# Nanobody mutations against a cupin domain protein

The target is an (S)-ureidoglycine aminohydrolase cupin domain-containing protein from Hyphomicrobiales. Its binding site combines strands with neighboring loops and the C-terminal tail.

Target sequence: MADIATPAVHSLRLQSSLKIGDGTPTGADNLYTDPAGELSVGYWVSDVTSMPVNYTEDEVCVILEGRVRLTAADGASETYGPGDHFFIPSGFSGTWETLEPIRKLYVIREKLTV

Starting nanobody: QVQLVESGGGLVQAGGSLRLSCAASGYTFSINAMGWFRQAPGKEREGVAAMALGTDYTLYADSVKGRFTISRDKGKNTVYLQMDSLKPEDTATYYCAARGFREGLGGFRQWGQGTQVTVSS

Predicted structure:
């Protein structure tokens, strides 16, 4: 078995200066997309809003600032704030309510197909 | 919201070529892929080609491999579909589409108005 060398580090830190902009209610700083366009990693911000969601992707969310309530199609809901992390599987349908201006780290997976 | 505008459709004889263009504007930071779909009368819409915007990775439907090429303009949010060796079976309305990566905006959910391609024999 080959020796596993420590990878060269020019930075492995995830970070972004993204914040809710002047007059813009949402924004994203997508830091990485893999060669097959399947995996995306980045930051997202939004002002207070409510939107229906129907996930065809898988998403891990880490809330850095703000607060969100997710309500599933059956009415069950959970609220997440700073430091919380959760997983939204493909097939989830419901409502994403941004209750306080939000900043999150996302990891999103969806195979690119035609 | 992203606006997609297709152009370049038209009438062409079998064996000919066309180049379709799609310009994306608006919240283009929210998309990570663009693609081309087509729908012939009485048929379901089908995928033709797609491209990951970050890496320029491309996919094609089997029916168009070797004949169609998706590409992009690096300095713009514009993708192209070069269609060569066209067949009457390629006759359809061609739609540009974008895939997002915001809360529940995965999948190709933003669509242009479509451009007609007609291939005569």
């Amino acid at each position: 078995m080959a020796d596993i060398a420590t990878p060269a580090v020019h930075s492995l830190r995830l970070q972004s200066s993204l914040k809710i902009g002047d007059g813009t209610p949402t924004g994203a700083d997508n830091l990485y997309t893999d060669p097959a366009g399947e995996l995306s990693v980045g930051y997202w911000v939004s002002d207070v809003t409510s939107m229906p969601v129907n996930y065809t992707e898988d998403e891990v969310c880490v809330i850095l600032e703000g607060r969100v309530r997710l309500t599933a199609a059956d009415g069950a809901s959970e609220t997440y704030g700073p430091g919380d992390h959760f997983f939204i599987p493909s097939g989830f349908s419901g409502t994403w309510e941004t209750l306080e201006p939000i900043r999150k780290l996302y990891v999103i997976r969806e195979k690119l197909t035609v | 919201q992203v606006q997609l505008v297709e152009s370049g459709g038209g009438l062409v004889q079998a064996g000919g070529s066309l180049r379709l263009s799609c310009a994306a504007s608006g919240y283009t930071f929210s998309i990570n892929a663009m693609g081309w779909f087509r729908q012939a009368p009485g048929k379901e819409r089908e995928g033709v080609a797609a491209m990951a915007l970050g890496t320029d990775y491309t996919l094609y439907a089997d029916s168009v491999k070797g004949r169609f090429t998706i590409s992009r303009d690096k300095g713009k949010n514009t993708v192209y579909l070069q269609m060569d060796s066209l067949k009457p079976e390629d006759t359809a309305t061609y739609y540009c589409a974008a895939r997002g990566f915001r809360e529940g905006l995965g999948g190709f959910r933003q669509w242009g108005q479509g451009t007609q391609v007609t291939v005569s024999s």

All structures and binding outcomes here are computed predictions, not measurements. Numbering is sequential along each chain. Mutations are always in the nanobody, and each variant is built on and compared with the running best.

## F29S

F29 in CDR1 rests on target T26, G27 and A28. How would F29S change the interaction?

It is predicted to strengthen it, and becomes the running best. Serine makes no steady contact here, so the contacts do not explain the gain.

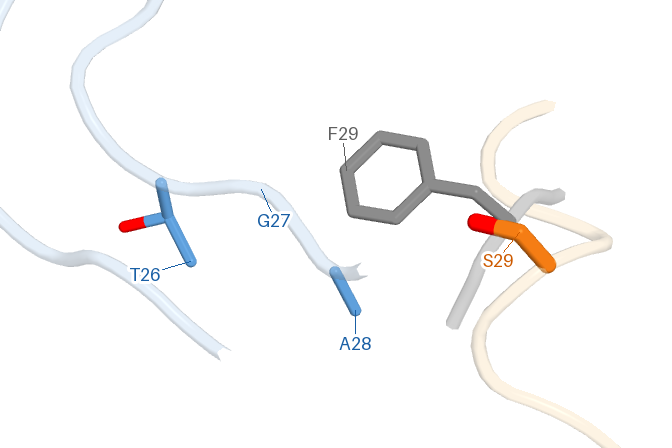
F29S beside target T26, G27 and A28, with the old side chain gray, the new one orange and target residues blue. Here and below, any dashes link polar atoms that lie close in one sampled model; the text goes by what most predictions agree on, which may be fewer bonds.

## A52V, F101L and R102G

A52 in CDR2 grazes target P35–G37. In CDR3, F101 lies against target N30, S40, Y106 and I108, and R102 against target A28 and W44. What is the effect of A52V, F101L and R102G?

Positive, the prediction says, and all three carry forward. V52 settles on target G37, L101 retains target N30 and I108, and G102 makes little contact. Less bulk may help CDR3 seat, though no mutation can be credited alone.

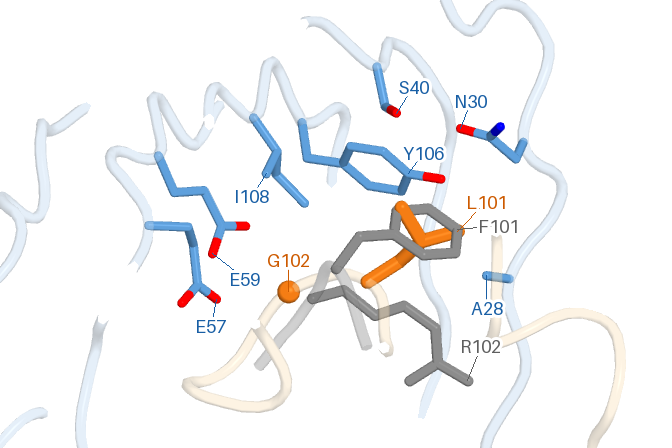
F101L and R102G with target A28, N30, S40, Y106 and I108.

## T55V, L59D and R99S

In CDR2, T55 hydrogen-bonds to the target's P35 backbone and L59 covers target L112–V114. R99 in CDR3 bonds to the target backbone at G37 and E110. Would dropping T55V, L59D and R99S from the panel mean missing a better binder?

No, predicted binding declines sharply. The variant has no reliable pose, so its contacts cannot be read. Removing hydrogen-bonding groups and placing a charge beside a hydrophobic patch could both contribute.

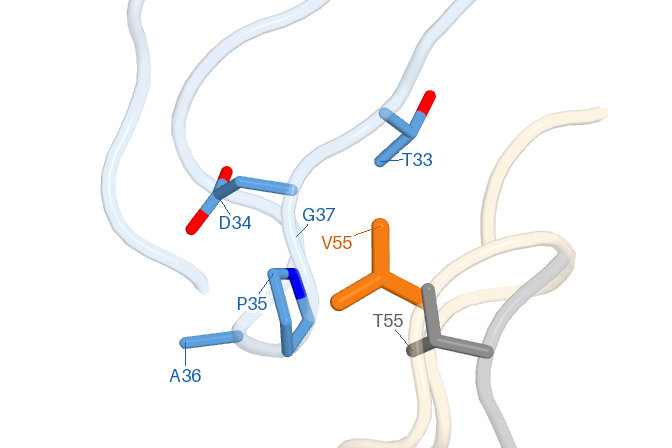
T55V near target T33–G37, with the variant laid onto the earlier pose.

## R99H

Besides its backbone bonds, R99 leans on target L112. How would R99H alone change the interaction?

It would weaken it, in the model. Histidine still contacts target E110 and L112 but loses the bond to G37, and nanobody N32 lets go of target S40. Arginine's long reach and multiple donors probably bridge this gap better.

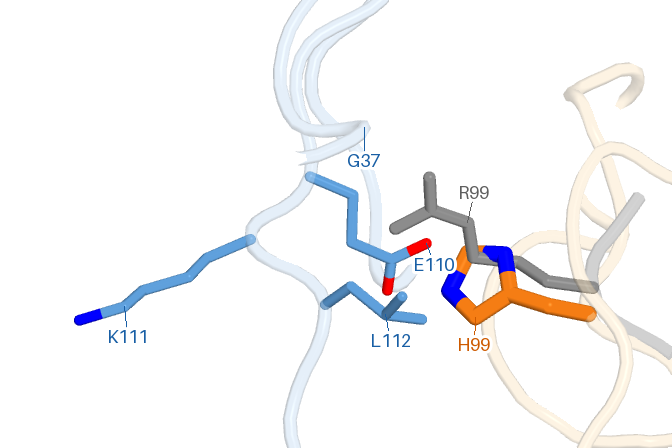
R99H among target G37, E110, K111 and L112.

## A33K, R99Q and G102N

A33 in CDR1 brushes target L112, R99 bridges target G37 and E110, and G102 sits loosely near target E57. What effect do A33K, R99Q and G102N have?

A strongly negative one is predicted. K33 takes over the bonds to the target's G37 and E110 backbone, while Q99 and N102 hardly engage. Nanobody E103 leaves target W44 and M51, suggesting that replacing the bonds from elsewhere does not preserve CDR3's seating.

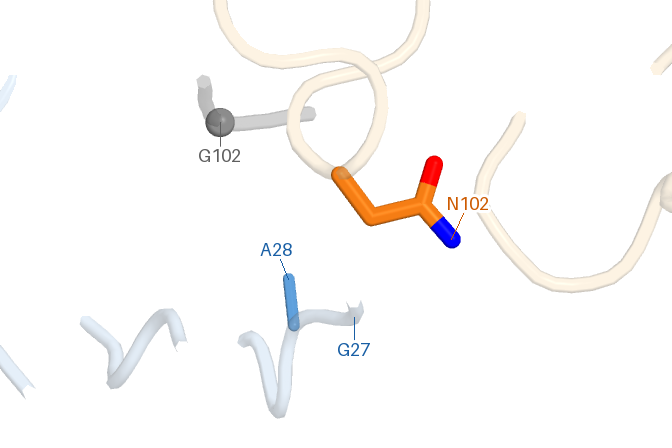
G102N near target G27 and A28, with the old binder laid onto the new pose.

## E103D, G104N and G106R

In CDR3, E103 lies on target W44, M51 and W96 and pairs with target K104, though close to the like-charged target E59. G104 and G106 bond through their backbones to target E57. Would skipping E103D, G104N and G106R mean missing a better binder?

No, the variant is expected to bind far worse. D103 keeps only target M51, N104 scarcely touches, and R106 shifts to target T56. The glycines may permit a close backbone approach that side chains obstruct.

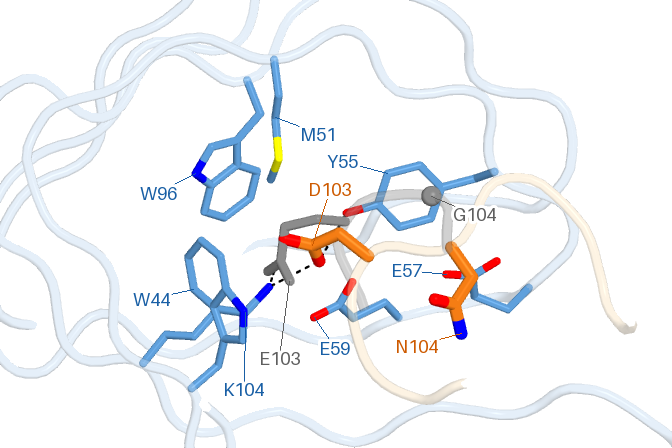
E103D and G104N with target W44, M51, E57, E59, W96 and K104.

## F108W

F108 in CDR3 rests on target L112. How would F108W change the interaction?

It likely would not change it, by the prediction, and the running best stands. Tryptophan keeps that packing and adds a hydrogen bond to the target's T113 backbone, without clear benefit.

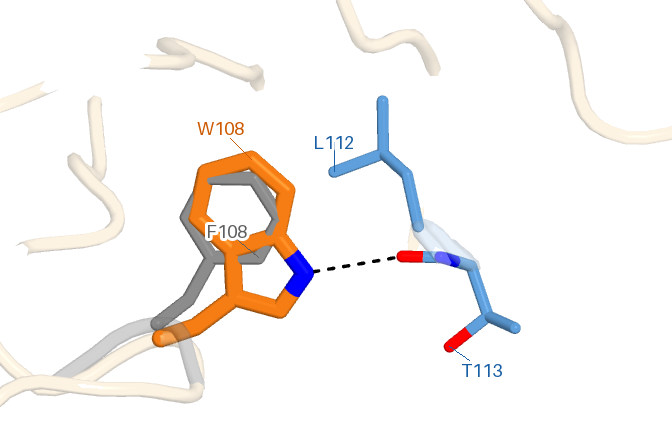
F108W beside target L112 and T113.

## S30T and F108W

S30 in CDR1 has no lasting target contact, and F108 still rests on target L112. What is the effect of S30T and F108W together?

Positive in the model, so both enter the running best. T30 packs against target G27 and W44, and W108 again bonds to target T113. Since F108W alone is neutral, threonine's extra methyl group probably supplies the gain, alone or in concert with tryptophan.

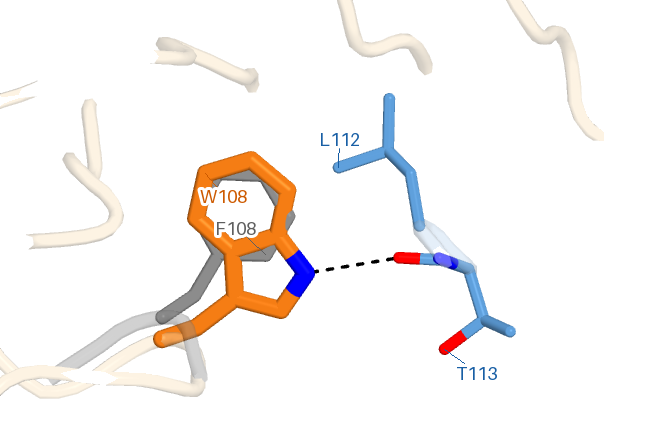
F108W with target L112 and T113.

## G54A, E103A and L105Q

G54 in CDR2 makes no steady contact, and L105 in CDR3 skims target W44 and E57. E103 contacts target W44, M51 and W96 and forms a salt bridge with target K104. Would leaving out G54A, E103A and L105Q mean missing a better binder?

Yes, predicted binding improves, and all three are kept. A103 fits against target W44 and W96, nanobody G104 bonds to target Y55, and A54 and Q105 make only glancing contact. Removing a charge from this aromatic, partly acidic pocket may outweigh the lost salt bridge, though E103A is not tested alone.

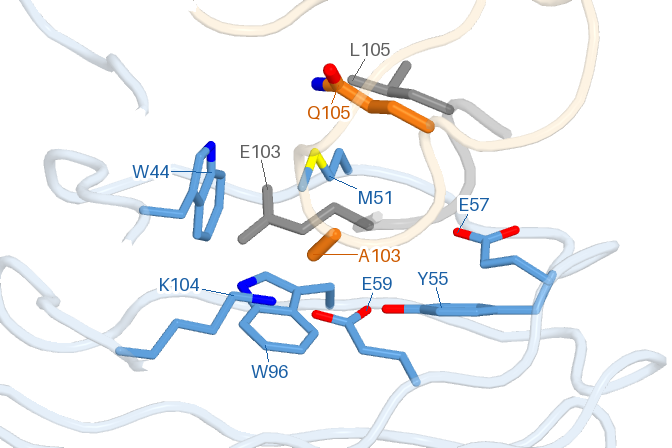
E103A and L105Q with target W44, M51, E57, E59, W96 and K104.

## T30S, T55Q and A103Y

T30 touches target G27, T55 bonds to target P35, and A103 sits against target W44 and W96. How would T30S, T55Q and A103Y change the interaction?

They are predicted to weaken it greatly. S30 loses its contact, Q55 bonds to target T33 instead, and Y103 gains backbone bonds to target E57 and E59 but loses W96. Tyrosine may be too bulky, since nanobody G106 also releases target E57.

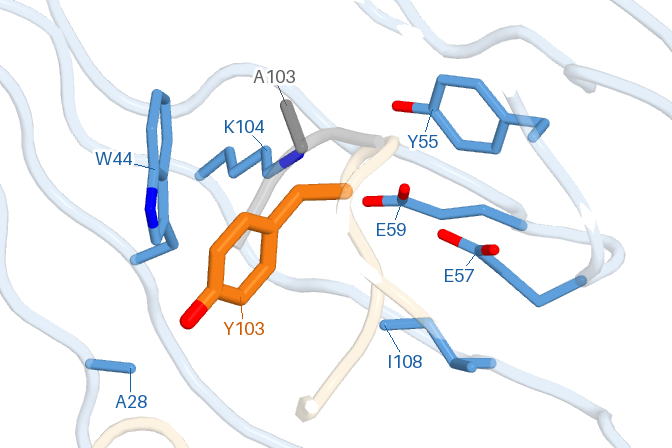
A103Y with target W44, Y55, E57, E59 and K104.

## Y27V and L101P

Y27 in CDR1 covers target T24–T26, and L101 spans target N30 and Y106. What is the effect of Y27V and L101P?

Strongly negative, as modelled. V27 misses target P25, P101 misses target N30, and nanobody A103 leaves target W44. Both replacements have less reach, and proline may also distort CDR3.

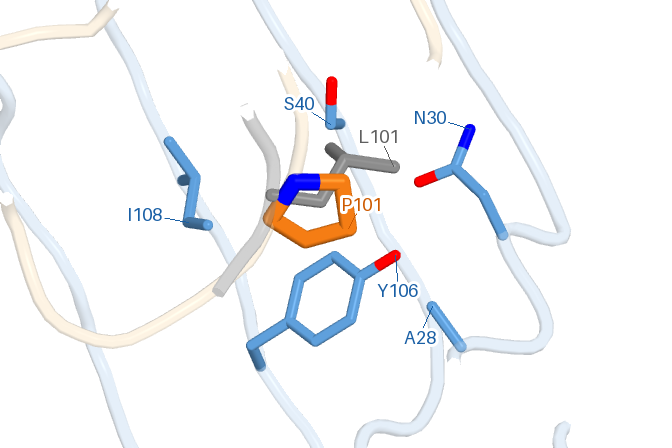
L101P among target N30, S40, Y106 and I108.

## G107K and R109N

In CDR3, G107's backbone bonds to target T56 and E110, and R109 bonds to the target's N54 backbone. Would dropping G107K and R109N mean missing a better binder?

No, predicted binding declines. K107 holds target T56 but loses E110, despite its opposite charge, and N109 makes no steady contact. Lysine may crowd the loop, while asparagine is probably too short.

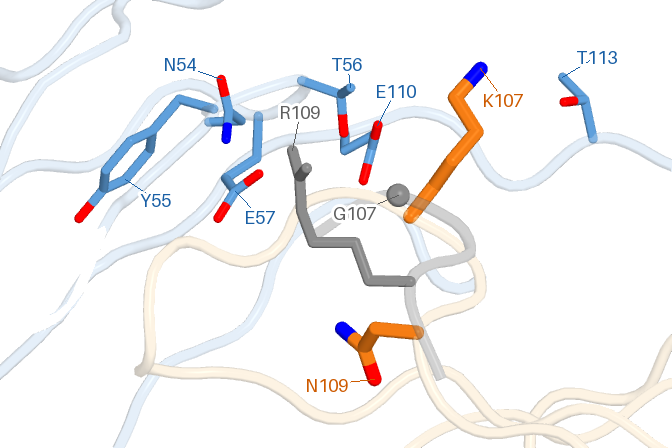
G107K and R109N with target N54, T56 and E110.

## L59N, G107F and R109Q

L59 covers target L112–V114, G107 links target T56 and E110, and R109 reaches target N54. How would L59N, G107F and R109Q change the interaction?

The model has it weakening sharply. N59 trades packing for a bond to the target's L112 backbone, F107 trades its backbone bonds for packing on target E110 and L112, and Q109 disengages. Nanobody R99, G106 and W108 also lose bonds, suggesting a displaced CDR3.

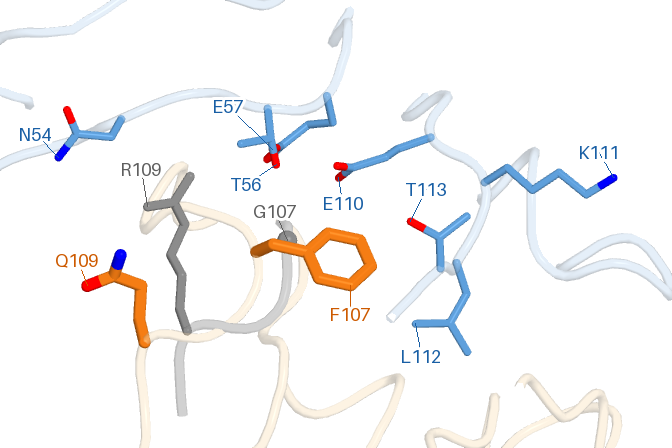
G107F and R109Q with target N54, T56, E110 and L112.

## R99G and G104D

R99 anchors on target G37, E110 and L112, while G104's backbone bonds to target Y55. What effect do R99G and G104D have?

A large negative one is predicted. G99 offers no steady contact, and D104 lies against target W44 without the Y55 bond. The missing anchor and an acid placed on an aromatic surface are both plausible causes.

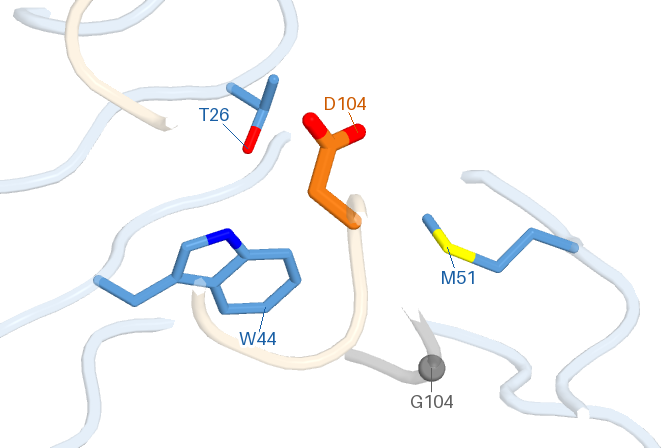
G104D near target T26, W44 and M51, with the old binder laid onto the new pose.

## L101T

L101 packs between target N30 and Y106. Would omitting L101T mean missing a better binder?

No, it is expected to bind worse. Threonine adds a hydrogen bond to target Y106 but no longer reaches target N30. Filling this space with a longer nonpolar side chain appears to matter more than the added bond.

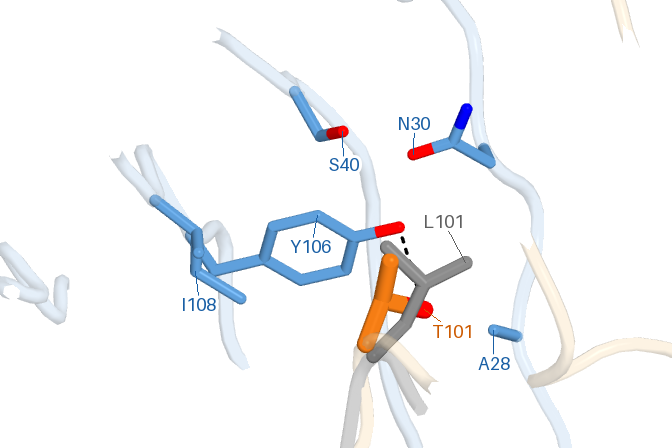
L101T among target N30, S40, Y106 and I108.

## N32I, R99G and G102R

N32 in CDR1 bonds to target S40, R99 bridges target G37 and E110, and G102 grazes target W44 and E57. How would N32I, R99G and G102R change the interaction?

They would weaken it greatly, by the prediction. I32 cannot make the S40 bond, G99 disengages, and R102 only brushes target E57. Losing polar anchors in both loops probably loosens the fit, as nanobody G106 and R109 also lose their bonds.

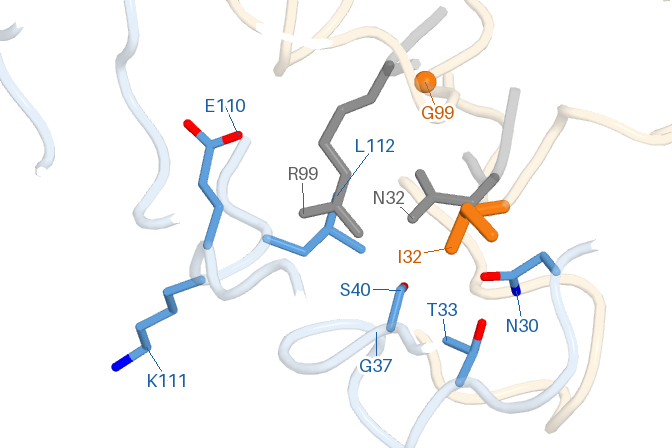
R99G and N32I with target G37, S40, E110 and L112.

## L101V, Q105R and G107H

L101 contacts target N30 and Y106, Q105 skims target E57, and G107 bonds to target T56 and E110. What is the effect of L101V, Q105R and G107H?

Negative, in the model. V101 swaps target N30 for I108, R105 forms no salt bridge with target E57, and H107 loses the bond to target T56 while adding packing. Shorter reach at position 101 or crowding at 107 could be responsible.

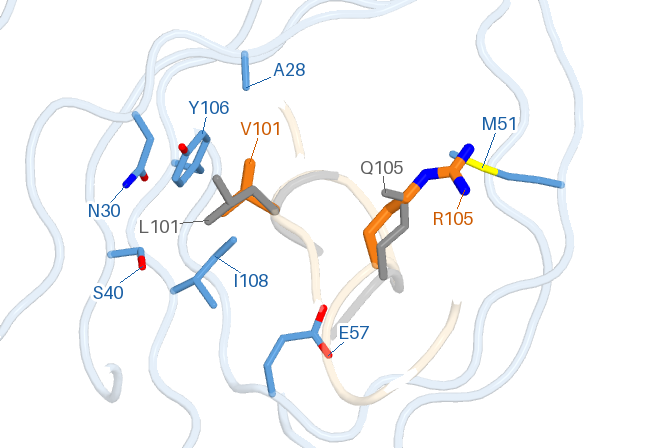
L101V and Q105R with target N30, M51, E57, Y106 and I108.

## Y27L and G102L

Y27 lies across target T24–T26, and G102 only grazes target W44 and E57. Would dropping Y27L and G102L mean missing a better binder?

No, predicted binding falls. L27 keeps only target T26, while L102 gains packing on target W44. Tyrosine's flat ring probably covers its target loop better, though bulk at position 102 may also cost something.

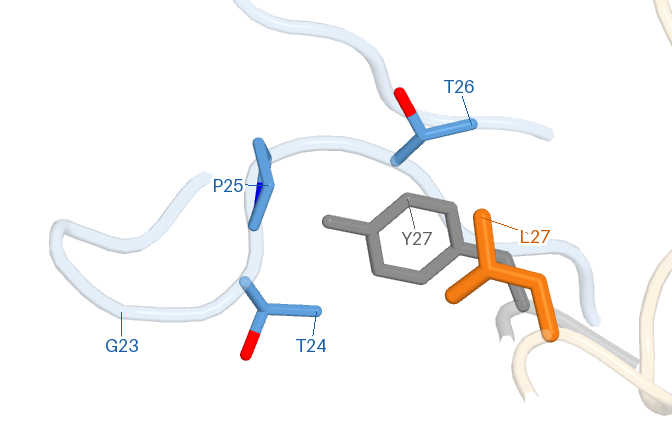
Y27L beside target G23–T26.

## What this target wants

The best design overall carries F29S, S30T, A52V, G54A, F101L, R102G, E103A, L105Q and F108W. It is predicted to bind far better than the start, with a confidently modelled interface.

Final nanobody: QVQLVESGGGLVQAGGSLRLSCAASGYTSTINAMGWFRQAPGKEREGVAAMVLATDYTLYADSVKGRFTISRDKGKNTVYLQMDSLKPEDTATYYCAARGLGAGQGGWRQWGQGTQVTVSS

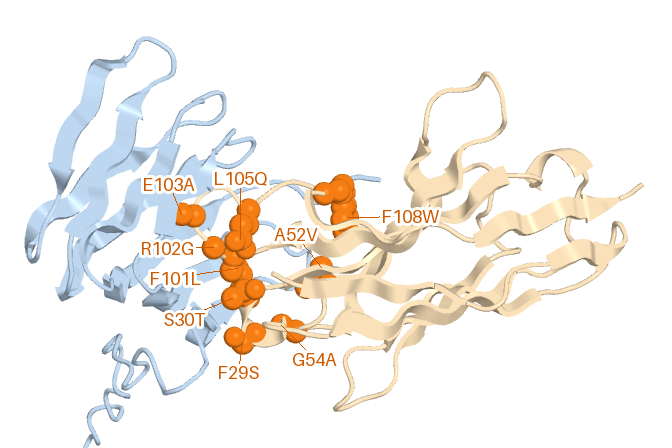
The final complex, with the target pale blue, the nanobody pale orange and side chains that differ from the start as orange spheres.

The predictions favor an interface centered on CDR3, with R99 bridging the target backbone at G37 and E110 and L101 filling the space between target N30 and Y106. Both preferences are supported by single mutations. Evidence from combined mutations favors a small, uncharged A103 against target W44 and W96, glycine at 102, and glycines at 104, 106 and 107, whose backbones bond to target Y55–E57 and E110. R109 supplies the reach to target N54, and either phenylalanine or tryptophan at 108 covers target L112.

In CDR1, the favored pattern is aromatic Y27 over target T24–T26, small S29, T30 against target G27, and polar N32 for target S40. In CDR2, it is T55 bonding to target P35 and hydrophobic L59 on target L112–V114.

The predictions argue against replacing R99, shortening L101, adding side chains to the CDR3 glycines, or trading broad nonpolar packing for an extra hydrogen bond.